# A nanobody against a putative pterin-4-alpha-carbinolamine dehydratase

A serine closes the target chain, exposing its backbone at the edge of a site formed largely by two helices. The target is a putative pterin-4-alpha-carbinolamine dehydratase from Verrucomicrobiota, and the binder is a nanobody, numbered sequentially. Nothing here is measured: every structure and effect on binding is a model's prediction.

Target: MACLAPITNGMIDSMTNTDAVSPSELAGFLETCSGWSQKESEICRTFQFQTFLKAIDFVQAVARVAEEAGHHPDISVHYNKVTLSLMTHSKGCLTTADFEVARRLNELVS

Starting binder: QVQLVETGGGLVQPGGSLRLSCTASGFTGDIYKETWYRQAPGKQRELVAVIRILLDTPNYTDSVRGRFTISRDNTKNMVYLQMNSLKPEDTAVYYCNVNNTKSWGQGTQVTVSS

Co-folded model of the target and the binder:
């Protein structure tokens, strides 16, 4: 669960990446946000639907949430199951943006 | 901006039926959850029925299960509550909601009395 800030040589002061979530913040998220689990530097959830078409409808809803948030999960579809994986790729770690999107994605089935 | 309009309430005898309708307007984004609530005089608003569109499984509070049916018409963006075998304890103002929005309509009065 490492999170590294980009270091810009010679152009600006060195910056600590304060956007990274702490281990306690991650533990709290996993306890409170239903169905998500940690996998290395990512959070993941698999959603299951009654039909393939409902799974695809869910993917379209996920896409609209992601576009509105400007923050996109990896999406994997296996028949009637959709696995979503979130991390902040530009930072190489989990940030609160990942948690906020995950909560919104849970609302789609809550 | 979200506006919810409930219709279809009225006075009915015990054992009768009513069909409530809900129209939502001014809403942006997808509707994924539709609910009916009711509030009797002097009581807190309580959940009656919910349909989670992506899960395609409606759910009901115990006191109405088997008597009430929530449904929707996707082509008209309308939500319905079919209420059968009405009892005096079903007397309340009924409200719909979409996506747990903070906006509420005026509701529609259902009165079950002989």
């Amino acid at each position: 669960m490492a999170c590294l800030a980009p270091i810009t040589n010679g152009m600006i002061d060195s910056m600590t990446n304060t956007d990274a979530v702490s281990p306690s913040e991650l533990a709290g998220f996993l306890e409170t946000c239903s169905g998500w689990s940690q996998k290395e530097s990512e959070i993941c959830r698999t959603f299951q639907f009654q039909t393939f078409l409902k799974a695809i409808d869910f993917v379209q809803a996920v896409a609209r949430v992601a576009e509105e948030a400007g923050h996109h999960p990896d999406i994997s579809v296996h028949y009637n199951k959709v696995t979503l994986s979130l991390m902040t790729h530009s930072k190489g770690c989990l940030t609160t943006a990942d948690f906020e999107v995950a909560r919104r994605l849970n609302e789609l089935v809550s | 901006q979200v506006q919810l309009v409930e219709t279809g309430g009225g006075l009915v005898q015990p054992g009768g039926s009513l069909r409530l309708s809900c129209t939502a307007s001014g809403f942006t984004g997808d509707i994924y959850k539709e609910t009916w609530y009711r509030q009797a005089p002097g009581k807190q608003r309580e959940l009656v029925a919910v349909i989670r569109i992506l899960l395609d499984t409606p759910n009901y509070t115990d006191s109405v299960r088997g008597r009430f049916t929530i449904s929707r018409d996707n082509t008209k963006n309308m939500v319905y509550l079919q209420m059968n075998s009405l009892k005096p304890e079903d007397t309340a103002v009924y409200y719909c909601n979409v996506n747990n929005t903070k906006s509420w309509g005026q509701g529609t009065q259902v009165t079950v009395s002989s």

The binder's CDR1 faces target R64, E107 and L108, while CDR2 runs from the terminal S110 to F49 and the helix bearing K54, D57 and F58. Each variant is made from the running best and compared with it.

## CDR2 and its neighbours

After T57Y in CDR2, how well does the nanobody bind?

Prediction: probably less well than before. Binder T57 only grazes target Q50, yet with tyrosine the model cannot place the nanobody reliably. The ring may be too bulky for this edge. The starting design remains the running best.

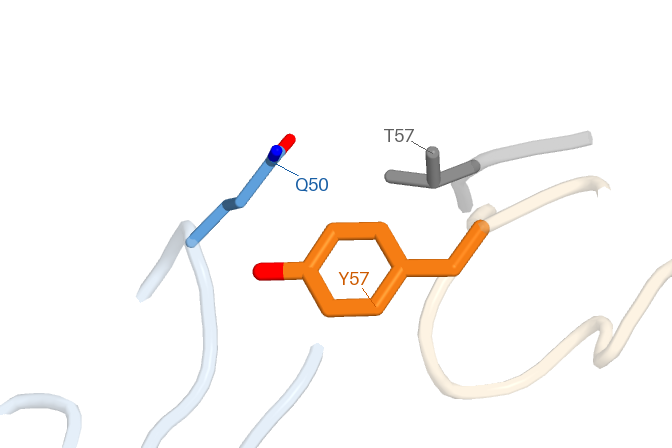
T57Y beside target Q50, with the old side chain gray, the new one orange and target residues blue. Each close-up shows one of several predicted models, with close polar atoms joined by dashes; the text counts only contacts that most of the models share.

Is there any binding penalty from K33L in CDR1 with I53F and D56Y in CDR2?

Prediction: yes, a large one. Binder K33 brushes target S110, while the I53 backbone hydrogen-bonds to target K54 and D56 rests against it. The variant has no dependable docking position. Two new rings might distort the loop, but no single mutation can be blamed.

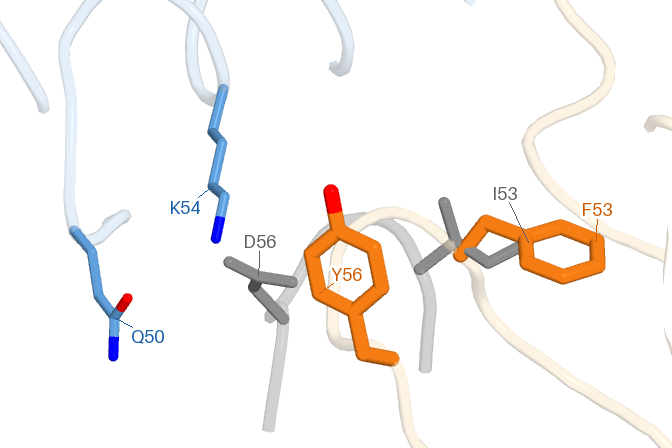
D56Y and I53F near target Q50 and K54.

Do Y32G in CDR1 and R52M and L55Y in CDR2 improve binding?

Prediction: no, they make it far worse. Binder Y32 lies against target E107 and L108, R52 hydrogen-bonds to the S110 backbone, and L55 meets F49 and V109. Glycine removes a ring, methionine cannot donate arginine's hydrogen bond, and tyrosine adds bulk. Any of these could explain why the complex becomes uncertain.

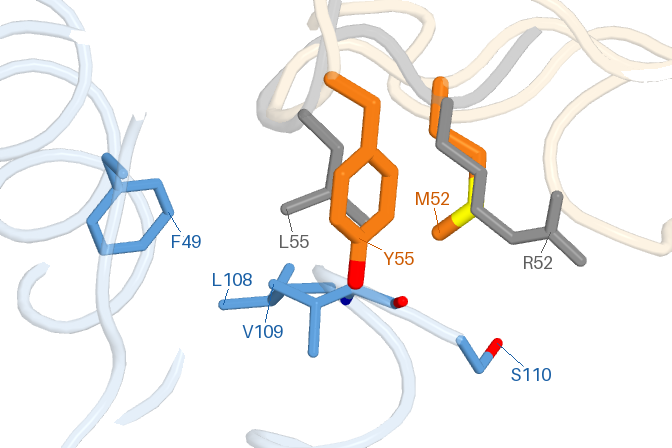
R52M and L55Y, laid onto the earlier pose, with target F49, L108, V109 and S110.

Is complex formation favoured or disfavoured by R52Y and L55I in CDR2?

Prediction: strongly disfavoured, with no trustworthy arrangement of the two chains. Tyrosine lacks the charge and flexibility arginine brings to target S110. Isoleucine stays hydrophobic but branches nearer the backbone, so it may fit F49 and V109 differently. Their effects cannot be separated.

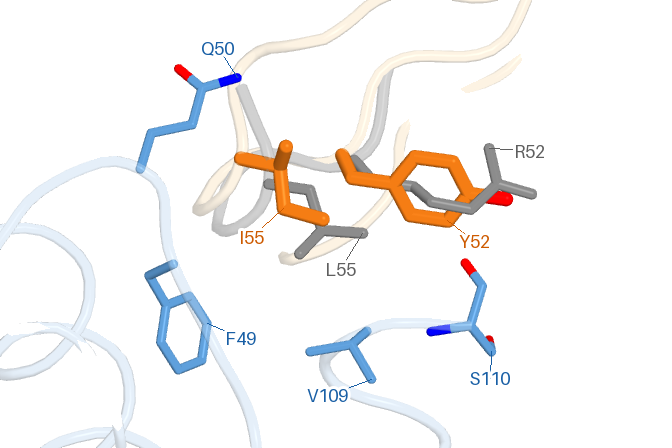
L55I and R52Y, laid onto the earlier pose, with target F49, V109 and S110.

How well does the nanobody bind after L54F and D56G, both in CDR2?

Prediction: probably better than before. Binder F54 keeps leucine's contacts with target D57, F58 and L108 and also reaches A61, which binder D30 now touches too. G56 only skims target K54. The ring plausibly fills this largely nonpolar patch better, though glycine may also ease the loop's turn. Both mutations enter the running best.

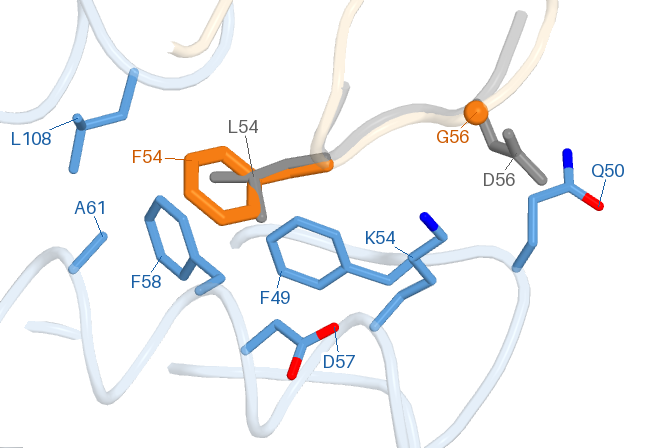
L54F and D56G among target K54, D57, F58, A61 and L108.

## CDR3 and the helical face

Does N100R in CDR3 carry any binding penalty?

Prediction: none, and no bonus either. Neither asparagine nor arginine keeps a lasting contact with the target, so the added charge has no evident partner. The running best keeps N100.

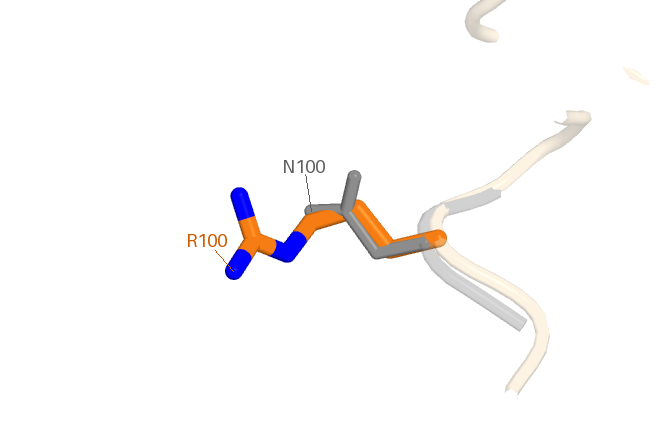
N100R, with no target residue close enough to draw.

Does F54K in CDR2 improve binding?

Prediction: no, it makes binding far worse. The binder's ring sits among target D57, F58, A61 and L108, and without it the model finds no convincing complex. Lysine might seem a partner for D57, but burying its charge beside nonpolar residues probably costs more than that pairing could repay.

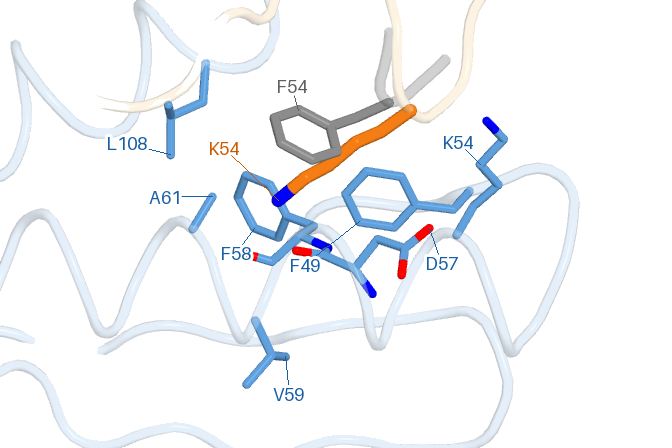
F54K, laid onto the earlier pose, among target D57, F58, A61 and L108.

Do D30N in CDR1 and L55G in CDR2 favour or disfavour complex formation?

Prediction: they disfavour it heavily, leaving the nanobody's position unresolved. Binder D30 touches target A61 and forms a salt bridge with R64, which neutral asparagine cannot do. Glycine removes the side chain covering F49 and V109. With both changed, we cannot conclude that the salt bridge is needed.

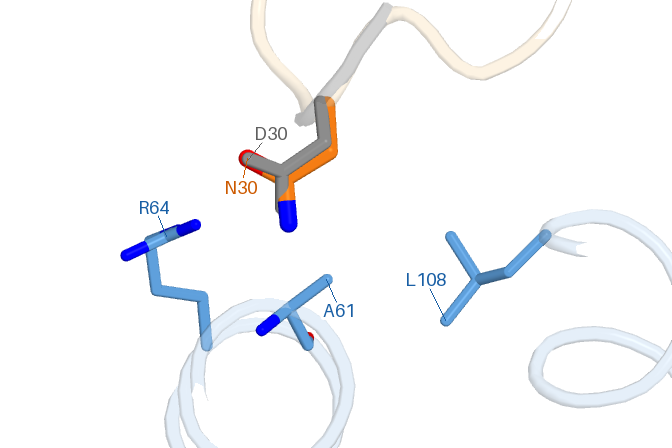
D30N, laid onto the earlier pose, near target A61, R64 and L108.

After Y32R in CDR1 with I53D and G56Q in CDR2, how well does the nanobody bind?

Prediction: probably far less well, and no clear binding mode emerges. Arginine replaces the ring lying on target E107 and L108. Aspartate and glutamine alter the loop beside target K54, where binder I53 bonds through its backbone. The new charges look complementary, but that may not offset lost packing or a changed loop shape.

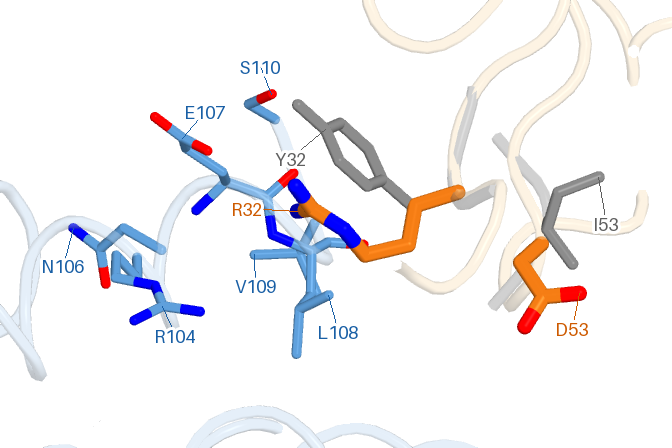
Y32R and I53D, laid onto the earlier pose, near target E107, L108 and S110.

Any binding penalty from D30I in CDR1 with N100R and T101G in CDR3?

Prediction: none; the set is a bonus. Binder I30 gives up the salt bridge but packs against target A61, R64 and L108, plausibly using arginine's hydrocarbon stem as a nonpolar surface. Neither CDR3 position holds a target contact, and N100R alone was neutral. That points toward I30, although T101G could contribute indirectly. All three join the running best.

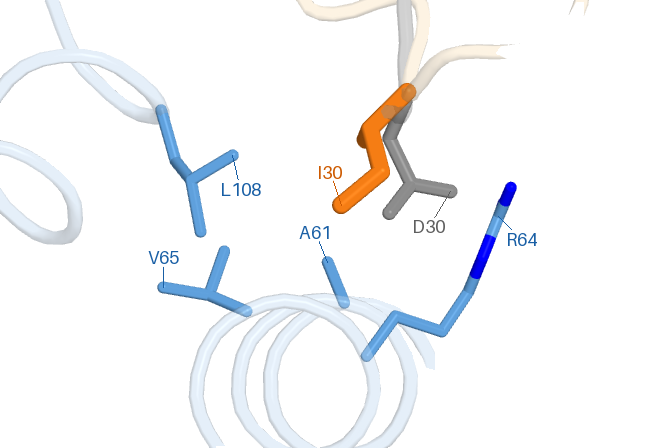
D30I beside target A61, R64, V65 and L108.

## Around the target's C-terminus

Does P58T in CDR2 improve binding?

Prediction: yes. Neither proline nor threonine touches the target consistently, so contacts do not explain the gain. Releasing proline's backbone constraint may let CDR2 settle better. The running best now carries T58.

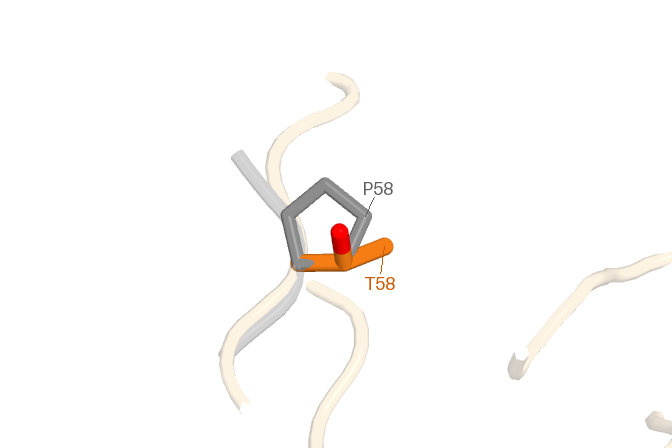
P58T, with no target residue within drawing range.

Is complex formation favoured or disfavoured by K33G in CDR1 with R52S and T57I in CDR2?

Prediction: greatly disfavoured. In the running best, binder K33 and R52 both hydrogen-bond to the backbone of target S110, and T57 lightly touches Q50. The variant cannot be docked with confidence. Glycine and serine probably fall short of S110, though isoleucine may add its own cost.

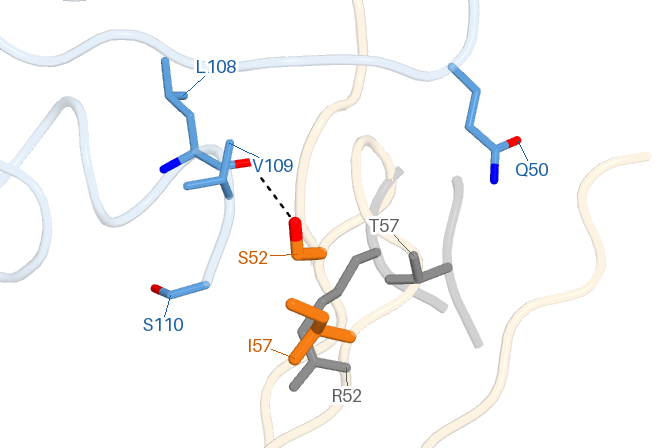
R52S and T57I near target Q50, V109 and S110.

How well does the nanobody bind after Y32S in CDR1?

Prediction: probably less well than before. Binder S32 hydrogen-bonds to the target's E107 backbone and still touches L108, but loses tyrosine's packing against E107. A broad ring seems worth more here than a small polar group's hydrogen bond.

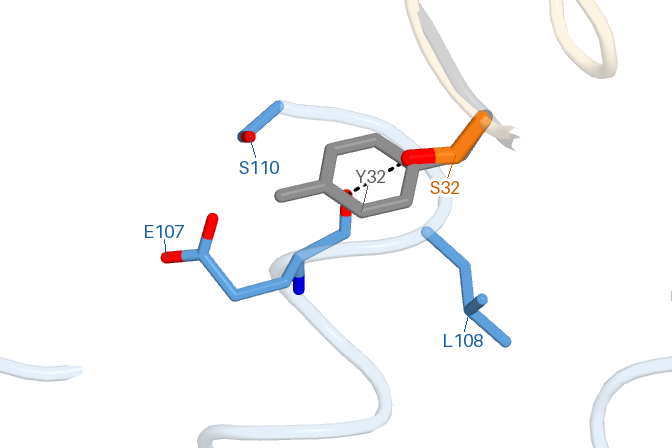
Y32S beside target E107, L108 and S110.

## CDR1 and the rim of the site

Is there a binding penalty from T28V and G29K in CDR1 with L55W in CDR2?

Prediction: yes, a heavy one. Binder T28 and G29 graze target R64; V28 loses that touch, while K29 forms a salt bridge with E68 but approaches the like-charged R104. W55 keeps F49 and V109, reaches F47 and hydrogen-bonds to the V109 backbone. Repulsion, crowding or the loss of a flexible glycine might outweigh these new contacts.

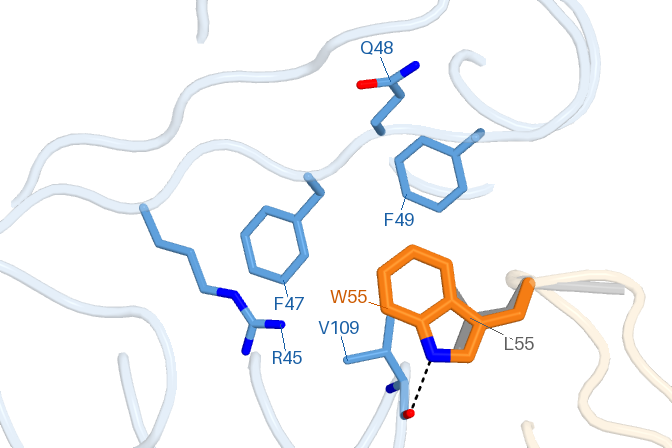
L55W among target F47, Q48, F49 and V109.

Does I30L in CDR1 improve binding?

Prediction: no, it makes binding worse. Binder L30 still meets target A61 and R64 but no longer L108. Since these side chains are isomers, shape is the likely reason: isoleucine's early branch seems better placed to bridge the two helices.

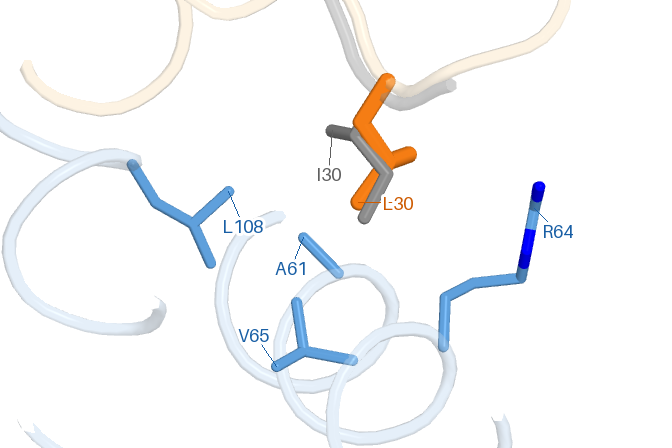
I30L near target A61, R64, V65 and L108.

Does E34M in CDR1 favour or disfavour complex formation?

Prediction: it disfavours it sharply. Neither side chain maintains a target contact, yet binder L55 loses its packing against target F49. The effect appears indirect, perhaps because glutamate helps position the binding loops.

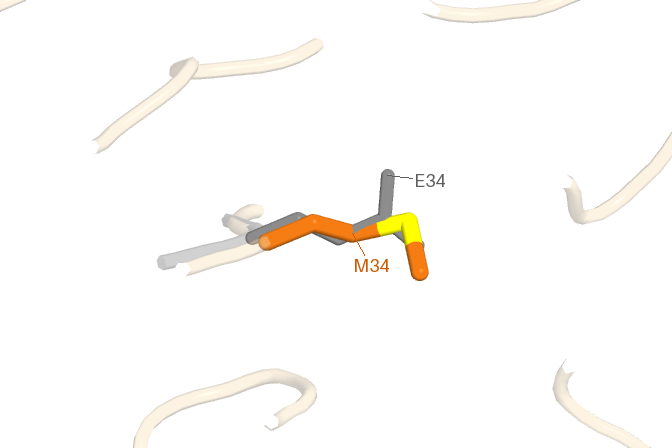
E34M, with no target residue near enough to show.

After I30W in CDR1 and L55K in CDR2, how well does the nanobody bind?

Prediction: probably much less well. Binder W30 touches target Q60 and A61, leaving R64 and L108. K55 retains V109 and hydrogen-bonds to the Q48 backbone, while its own backbone bonds to Q50. It gives up F49, which binder F54 now contacts. The polar gains apparently fail to replace well-fitted nonpolar packing, though either mutation could dominate.

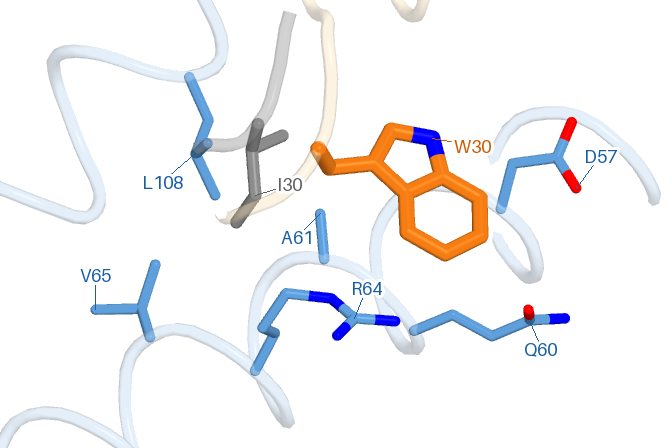
I30W near target Q60, A61, R64 and L108.

## What this target wants

The overall best is the design reached with P58T, carrying D30I, L54F, D56G, P58T, N100R and T101G. It is predicted to bind far better than the start, with a confidently modelled interface.

Final binder: QVQLVETGGGLVQPGGSLRLSCTASGFTGIIYKETWYRQAPGKQRELVAVIRIFLGTTNYTDSVRGRFTISRDNTKNMVYLQMNSLKPEDTAVYYCNVNRGKSWGQGTQVTVSS

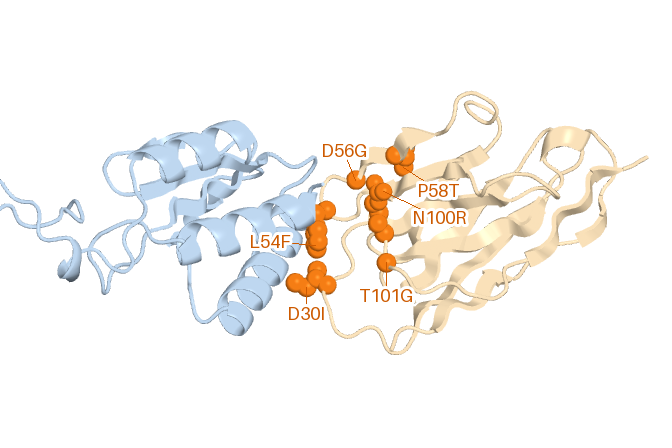
The final complex, with the target pale blue, the binder pale orange and side chains that differ from the start as orange spheres.

The predictions favour a nonpolar centre around target L108. The binder supplies it with isoleucine at 30 against A61 and R64, tyrosine at 32 along E107, and phenylalanine at 54 against D57, F58 and A61. At the edges, they favour leucine at 55 on target F49 and V109, and the long hydrogen-bond donors K33 and R52 at the S110 backbone. Those three were only changed alongside other residues, so their individual importance is less certain.

Away from direct contact, the predictions favour keeping binder E34 and choosing threonine over proline at 58. They argue against lysine at 54, tyrosine at 57, serine at 32 and even the modest swap to leucine at 30. In these models, an extra hydrogen bond or salt bridge is no reason to give up packing that already fits.